# Shaping a minibinder against tRNA 2-thiouridine synthesizing protein D

Let us begin with a tyrosine. It sits near the end of a helix in our target, tRNA 2-thiouridine synthesizing protein D from bacteria, and it offers a binder both a broad aromatic ring and opportunities for hydrogen bonding.

Here is the target: MHITIQLNVPPYTNEDVDTAIHLAETLLKKGHKVSIFLFADSVLATNKLVKPMRADRNLPSKLQELSNNGAEIHICGLCAQYRGITEDMKIDNSVFSGLPEMASLIYNSDRYINLMP

And here is the starting design, a minibinder of 86 residues: ALSRLQKPQQYFINIIIYLKNSRNYKIYRKKYRKEIKIIIKLLRILEKLEEILRKTKNKKIKKILKKIYTYIFRIIYRLIKQIEKA

Co-folded model of the target and the binder:
């Protein structure tokens, strides 16, 4: 199956990004195709220059690991631009995406899970 | 004129969500596969044109690009409405 998880809320204050990572890890282990679409404030989790003091809160590292394991990581490009996140700052093997890519994922995924606040 | 219309990207997303929630989704997904692929490609072109229009300062070139933008905008809307009416 192709499952897409959309995130909208900021990392570190909310646990939605942490939950999505755990879900994505489980789905990848079961052999599913996984895409993650980071929208709005959730794009802050993709800034690899952020170095949290706690290793278990290193969200950019965990997202990078998901990408290395085959997950597609889509980052809202406009959302990142407004938050000062550049190509050099985002995790590797991720793409800046917009509403056309979101629409494509909604249409083509077998499941589309939007984690709304 | 176009400023009164919902952005085609948002209109398309709303229609796709509506279709995905309908009991006939599997039929619509198959039936409109080609149209949906075309709409997605045209939306990417439209977003590129929006970016170019923001950067372009030559009034003559900008006027030509706005005409192309309007033409593509209207094609996208017509295609989305065909899916909506089905």
């Amino acid at each position: 199956m192709h499952i897409t998880i959309q995130l909208n809320v900021p990392p570190y204050t909310n646990e939605d990004v942490d939950t999505a990572i755990h879900l994505a890890e489980t789905l990848l282990k079961k052999g599913h195709k996984v895409s993650i679409f980071l929208f709005a404030d959730s794009v802050l989790a993709t800034n690899k220059l952020v170095k949290p003091m706690r290793a278990d809160r290193n969200l950019p590292s965990k997202l990078q690991e998901l990408s290395n394991n085959g997950a597609e990581i889509h980052i809202c490009g406009l959302c990142a631009q407004y938050r000062g996140i550049t190509e050099d700052m985002k995790i590797d093997n991720s793409v800046f995406s917009g509403l056309p890519e979101m629409a494509s994922l909604i249409y083509n995924s077998d499941r589309y899970i939007n984690l709304m606040p | 004129a176009l400023s009164r219309l919902q952005k085609p990207q948002q209109y398309f997303i709303n229609i796709i969500i509506y279709l995905k929630n309908s009991r006939n989704y599997k039929i619509y997904r198959k039936k409109y596969r080609k149209e949906i692929k075309i709409i997605i490609k045209l939306l990417r072109i439209l977003e590129k044109l929006e970016e170019i229009l923001r950067k372009t300062k030559n009034k003559k070139i900008k006027k030509i690009l706005k005409k192309i933008y309007t033409y593509i905008f209207r094609i996208i809307y017509r295609l989305i409405k065909q899916i909506e009416k089905a």

Every structure and every shift in binding you meet here is computed, and none is measured.

Our tyrosine is the target's Y107. Its helix runs from L99 to N108 and gives way to a loop at S109 and D110. The binder's first helix lines this stretch with Q9, F12, I13, I16, I17 and K20. Its second helix brings Y25, R29 and I36 up to the tyrosine, then continues toward the target's P100 with I40, L43, R44 and E47. Each trial alters the best design so far, which we call the reference, and is judged against it.

## Trial 1: Q10F

We start with Q10F in the binder's first helix, and predicted binding is essentially unchanged. The glutamine has no lasting contact with the target, whereas the phenylalanine reaches the target's L99. A ring against a leucine is a reasonable hydrophobic pairing, but an extra contact need not bring a gain. The starting design remains the reference.

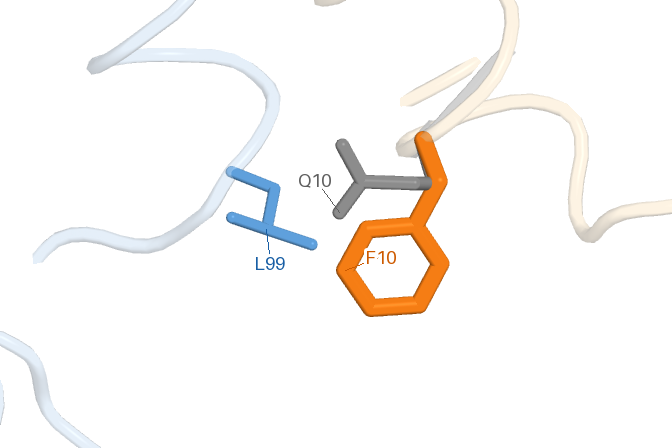
Q10F beside the target's L99, with the old side chain in gray, the new one in orange and the target in blue. Here and below, any dashes link polar atoms that lie close in one sampled model; some don't hold up in repeat predictions, and the text doesn't count them.

## Trial 2: I16V and R29Y

Pair I16V in the first helix with R29Y in the second, and predicted binding is reduced. In the reference, I16 rests against the target's I106 and Y107, while R29 lies along Y107 and hydrogen-bonds to the backbone of N108. Valine shortens the hydrophobic reach and tyrosine removes a flexible, charged donor. Either could matter, but the variant cannot be placed reliably on the target. We keep neither change.

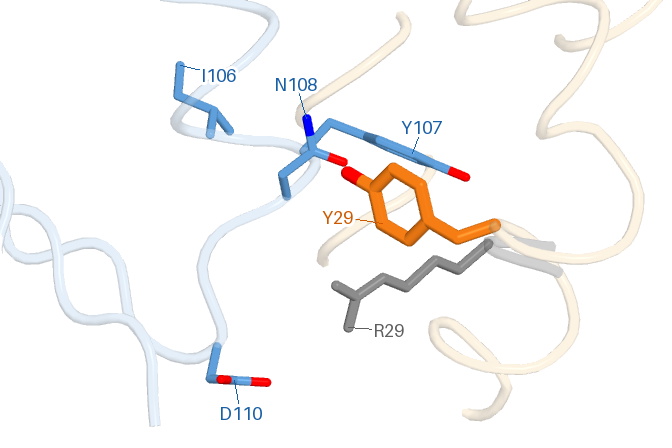
R29Y, with the variant overlaid on the reference pose, near the target's I106, Y107, N108 and D110.

## Trial 3: I13A and R29H

With I13A and R29H, the design is less likely to bind, by the model. The binder's I13 normally covers the target's L99 and A103, and alanine would probably leave that patch partly bare. Histidine, meanwhile, may be too short to reach the target's N108 backbone as arginine does. These are inferences, since the new arrangement is uncertain, and both changes are dropped.

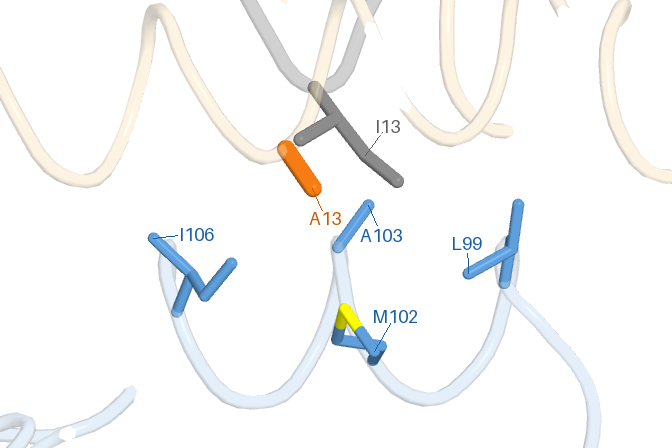
I13A with the target's L99, M102, A103 and I106.

## Trial 4: K30R and E47L

K30R and E47L, both in the second helix, are together computed to be unfavorable. K30 only grazes the target's Y107. E47 sits against the target's P100, close to the negative charge of E101, so you might expect a neutral leucine to help. Yet no dependable complex emerges, and we cannot say which change is responsible. The reference stands.

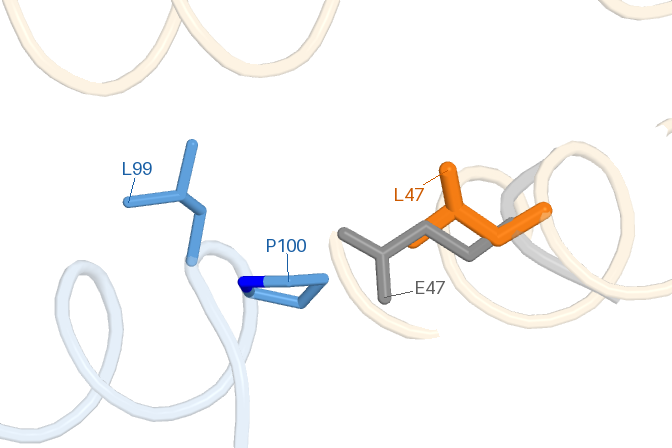
E47L beside the target's L99 and P100.

## Trial 5: Y32D

Next comes Y32D, and the binder is predicted to bind more weakly. This second-helix tyrosine makes no consistent contact with the target, and the variant's placement is unclear, so contacts do not explain the loss. Perhaps aspartate, a poor helix former, unsettles the binder itself. Y32 stays.

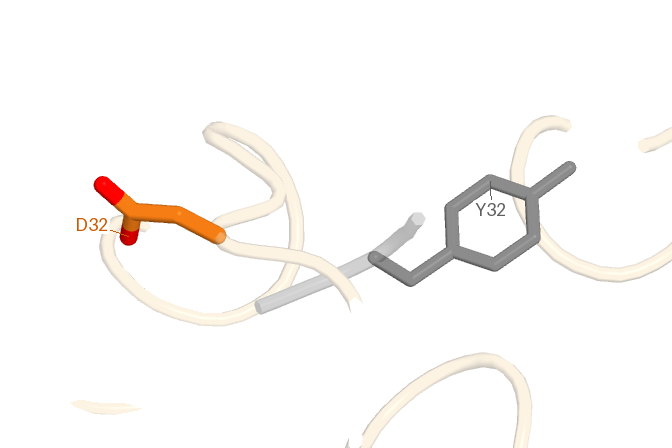
Y32D, with the variant overlaid on the reference pose and no target residue near enough to draw.

## Trial 6: F12M

When we make F12M in the first helix, the modelled interface deteriorates. The phenylalanine lies over the target's A103, whose small side chain leaves room for a large neighbor. With methionine, the model finds no convincing way to seat the binder. A flexible chain may be a poor substitute for a flat, rigid ring here, and we retain F12.

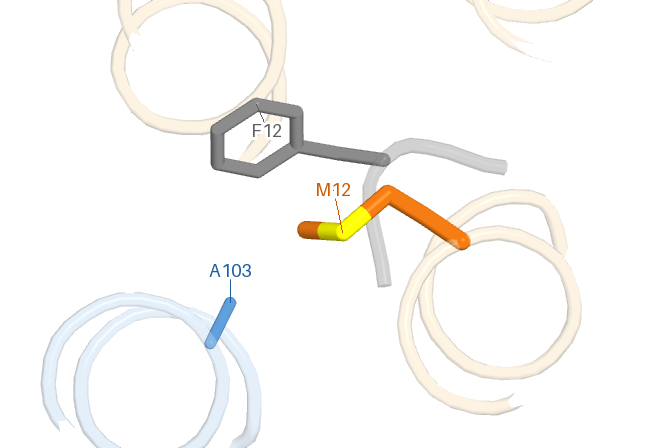
F12M next to the target's A103.

## Trial 7: R33F

R33F, in the second helix, reduces predicted binding. The arginine just brushes the target's Y107, and although a phenylalanine could in principle stack with that ring, there is no trustworthy structure to show it doing so. Such a faint original contact explains little. The change is discarded.

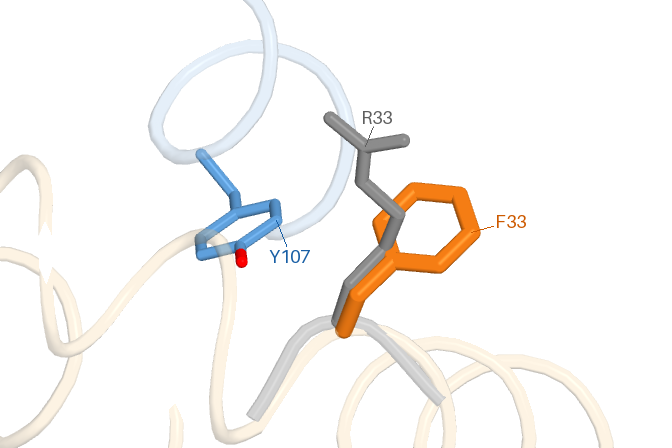
R33F next to the target's Y107.

## Trial 8: R44K

The change R44K leaves the design less likely to bind, by the model. From the second helix, R44 leans on the target's P100 and forms a salt bridge with E101. Lysine keeps the charge but lacks arginine's reach and forked tip, which may matter in this particular design, though the variant's contacts are unresolved. We keep the arginine.

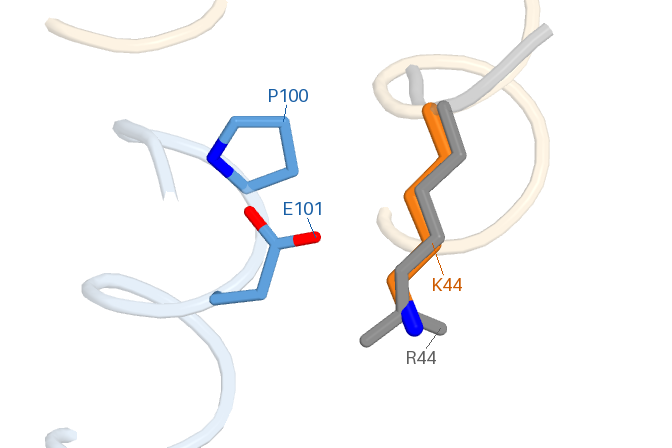
R44K with the target's P100 and E101.

## Trial 9: I40A and L43P

Now take I40A with L43P: predicted binding is reduced. The binder's I40 meets the target's S104, its L43 meets P100, and the variant has no well-defined position. Alanine removes bulk, while proline removes a backbone hydrogen-bond donor and may kink the second helix. Proline is a natural suspect, but this trial does not isolate it. Neither change goes forward.

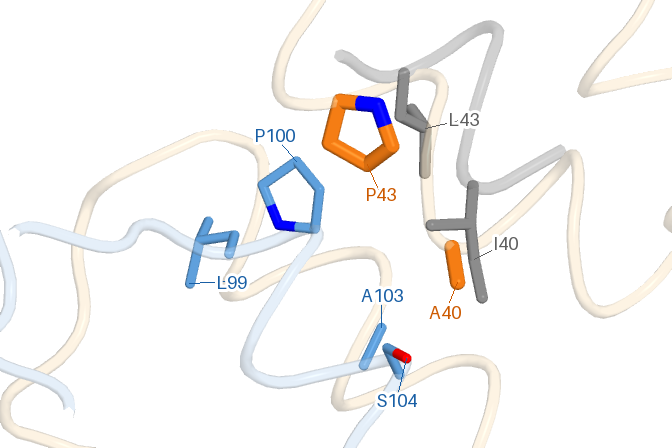
I40A and L43P, overlaid on the reference pose, with the target's L99, P100, A103 and S104.

## Trial 10: Y25W

With Y25W in the second helix, predicted binding is greatly improved. The old tyrosine hydrogen-bonds to the backbone of the target's Y107, and the new tryptophan instead settles against that residue. Notice that we give up a hydrogen bond and still gain. Plausibly the broader indole buries more surface, which is worth more than a bond for which water can compete. This design becomes the reference.

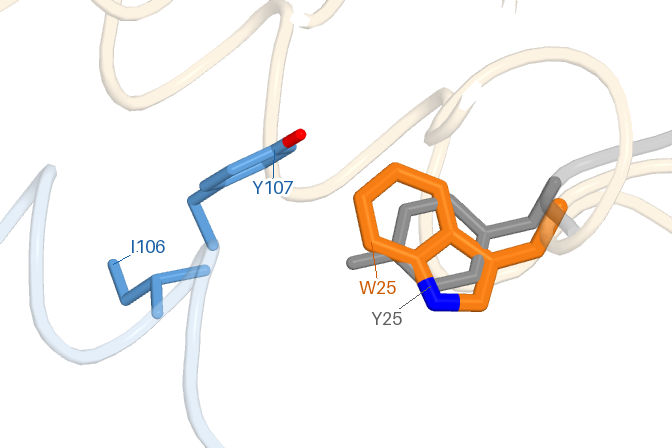
Y25W beside the target's I106 and Y107.

## Trial 11: R33Q and R44Q

On this new reference, R33Q with R44Q is computed to be unfavorable. Binder position 33 skims the target's Y107 both before and after. Q44 still touches the target's P100, but the salt bridge to E101 becomes a neutral hydrogen bond. Losing that charge pair is a plausible cause, although R33Q may contribute too. Both arginines stay.

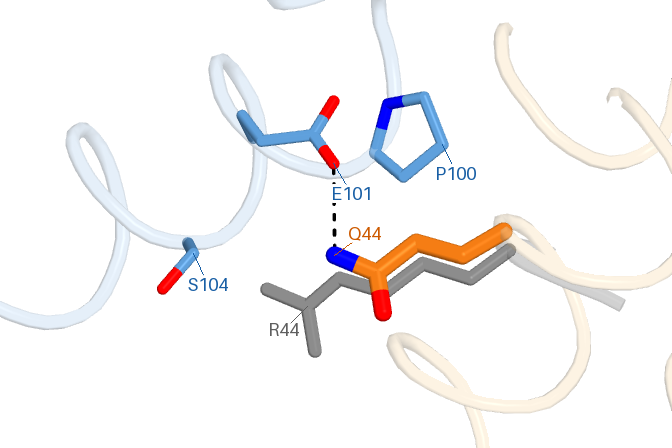
R44Q with the target's P100, E101 and S104.

## Trial 12: K20R and R29K

Make K20R in the first helix and R29K in the second, and the design is predicted to bind more tightly. K20 hydrogen-bonds to the target's backbone at I106 and S109. R20 keeps those bonds, adds the backbone of D110, and rests against Y112 in place of I106. Arginine's spread of donors seems well suited to the carbonyls exposed where a helix ends.

K29 loses the bond to the target's N108 backbone, but still lies along Y107 and bonds to it through its own backbone. Elsewhere, the binder's I40 gains contact with the target's A103. We cannot divide the credit between the changes, and both enter the reference alongside W25.

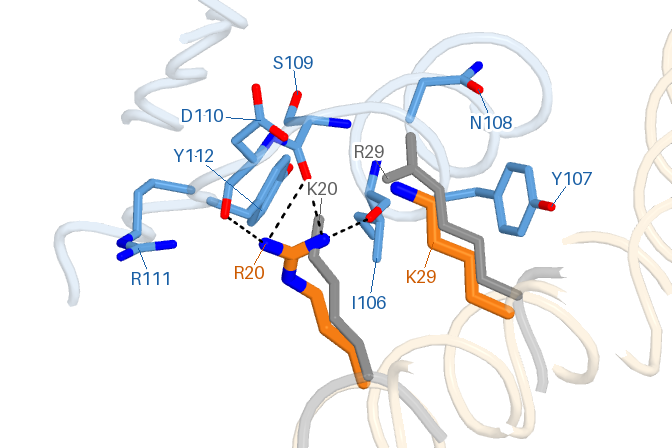
K20R and R29K with the target's residues I106 through Y112.

## Trial 13: Y11R

Y11R, in the first helix, reduces predicted binding. Neither tyrosine nor arginine holds a stable contact with the target, so the interface offers no explanation. An effect on the binder's own fold or charge is possible. We stay with Y11.

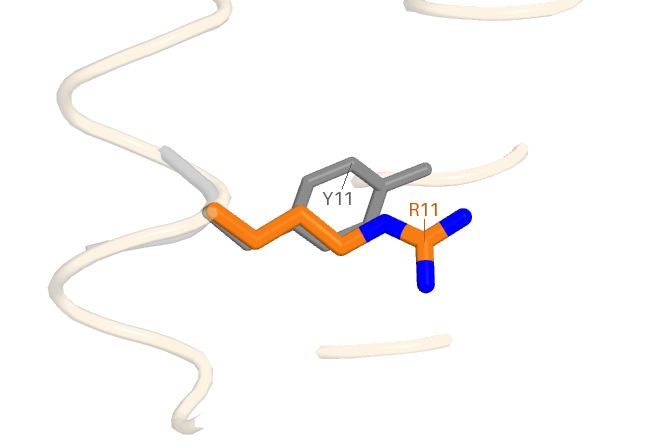
Y11R, with no target residue near enough to draw.

## Trial 14: K29E and R33L

After K29E and R33L, the design is far less likely to bind, by the model. In the reference, K29 flanks the target's Y107 and R33 touches it lightly, whereas the variant cannot be positioned with any assurance. The pair makes this part of the second helix more negative, which may be unwelcome near the target's D110 and helix-end carbonyls. That remains a guess, and both changes are set aside.

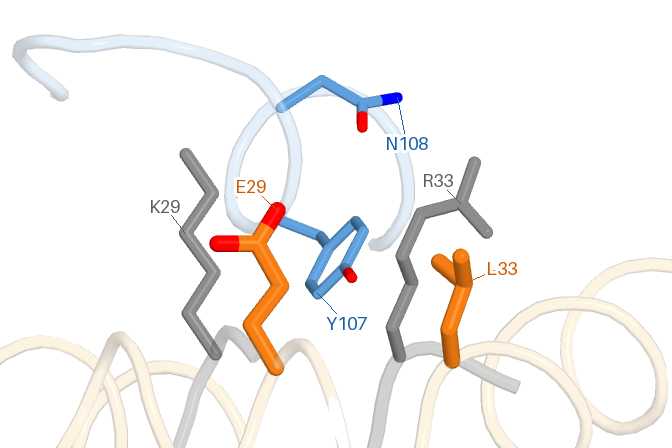
K29E and R33L near the target's Y107 and N108.

## Trial 15: R44K

R44K returns, now alongside R20, W25 and K29, and predicted binding is about the same. The lysine lies against the target's P100 and E101 without the salt bridge that arginine makes. Recall that this change is unfavorable in trial 8. Perhaps better contacts around the target's Y107 make the design less dependent on the exact geometry here. The reference keeps R44.

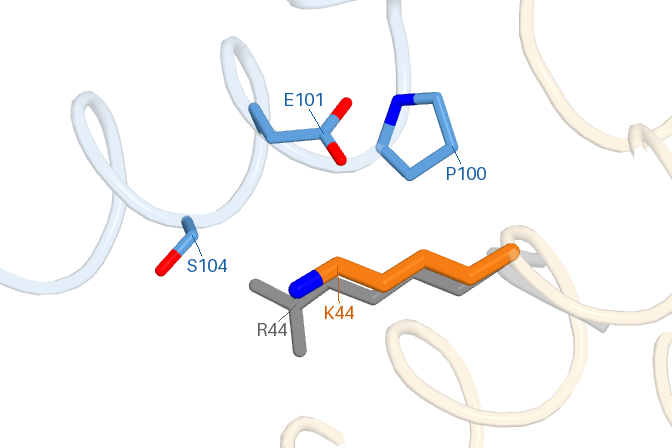
R44K with the target's P100, E101 and S104.

## Trial 16: F12L

With F12L, the modelled interface deteriorates sharply. Leucine does not hold the ring's contact with the target's A103, and the binder shifts. Its I13 also loses A103 and its I16 loses Y107, although its K29 gains a hydrogen bond to the Y107 backbone. Taken with F12M, this suggests that the ring helps seat the whole first helix in a way that hydrophobicity alone cannot. F12 is retained.

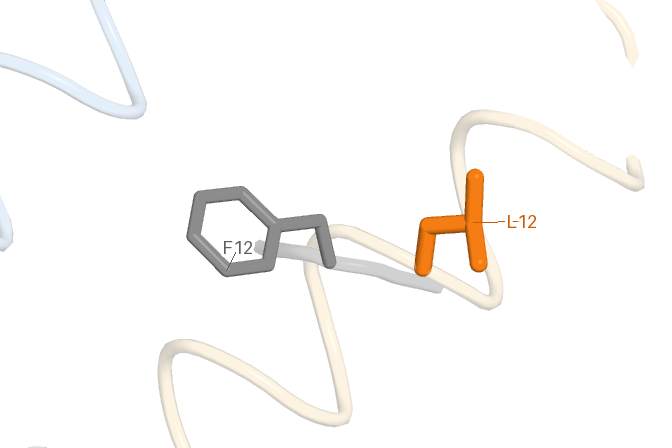
F12L, with the old binder overlaid on the new pose and no target residue near enough to draw.

## Trial 17: I17L

I17L makes no appreciable difference to predicted binding. Either side chain reaches from the first helix to the target's I106, and the binder's I13 loses contact with the target's L99 at no evident cost. Position 17 apparently accepts both hydrophobic shapes. The reference stays as it is.

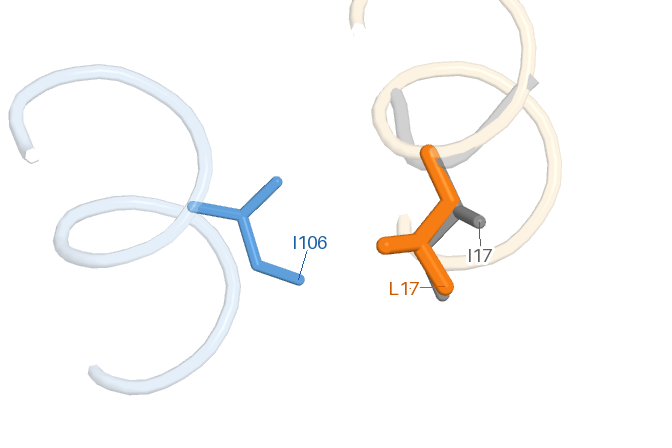
I17L beside the target's I106.

## Trial 18: I40M

The change I40M is computed to be strongly unfavorable. In the reference, this second-helix isoleucine spans the target's A103 and S104, while methionine keeps only S104. A compact, branched side chain may fit these small residues better than a long, flexible one, though the lost contact may not account for so large an effect. We keep I40.

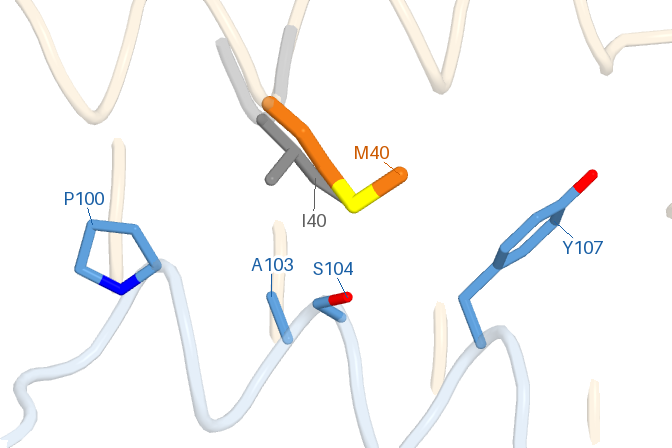
I40M with the target's P100, A103, S104 and Y107.

## Trial 19: E47F

With E47F, the design is predicted to bind more weakly. Phenylalanine preserves the contact with the target's P100, adds G98, and removes the like charge near E101. All of that sounds helpful, so the contacts do not explain the outcome. As with the leucine in trial 4, a design with a hydrophobic residue here is not carried forward.

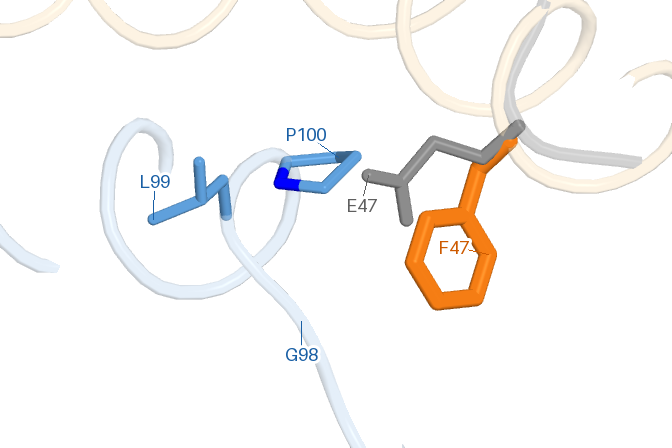
E47F near the target's G98, L99 and P100.

## What this target wants

The best design overall comes from trial 12 and carries K20R, Y25W and R29K. Its predicted binding is greatly improved over the start, and its interface is modelled with confidence.

Its sequence is: ALSRLQKPQQYFINIIIYLRNSRNWKIYKKKYRKEIKIIIKLLRILEKLEEILRKTKNKKIKKILKKIYTYIFRIIYRLIKQIEKA

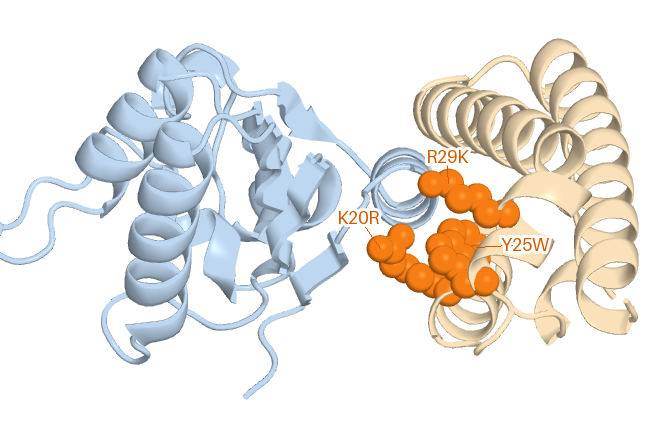
The whole final complex, with the target in pale blue, the binder in pale orange and the side chains changed by K20R, Y25W and R29K as orange spheres.

So we come back to the target's Y107. The predictions favor surrounding it with the binder's I16, W25, K29 and I36, and tryptophan at 25 is the clearest single gain. Just beyond it, they favor arginine at binder position 20, bonding to the target's exposed backbone, at least in company with lysine at 29.

Along the target's helix, the predictions favor hydrophobic side chains of the proper shape. Over the target's small A103, that means the binder's aromatic F12 and branched I40. The binder's I13 and L43 extend the surface, and position 17 takes isoleucine or leucine. Opposite the target's E101, a positive residue at binder position 44 appears preferable, with arginine the more dependable choice.

What the predictions discourage is trading the ring at 12 for an aliphatic chain, or putting methionine at 40. Designs that remove the positive charge at 29 or 33, make 47 hydrophobic, or put proline at 43 also fare worse, though much of that evidence comes from paired changes. And take care with the binder's Y11 and Y32: a residue can matter to predicted binding without any steady contact with the target.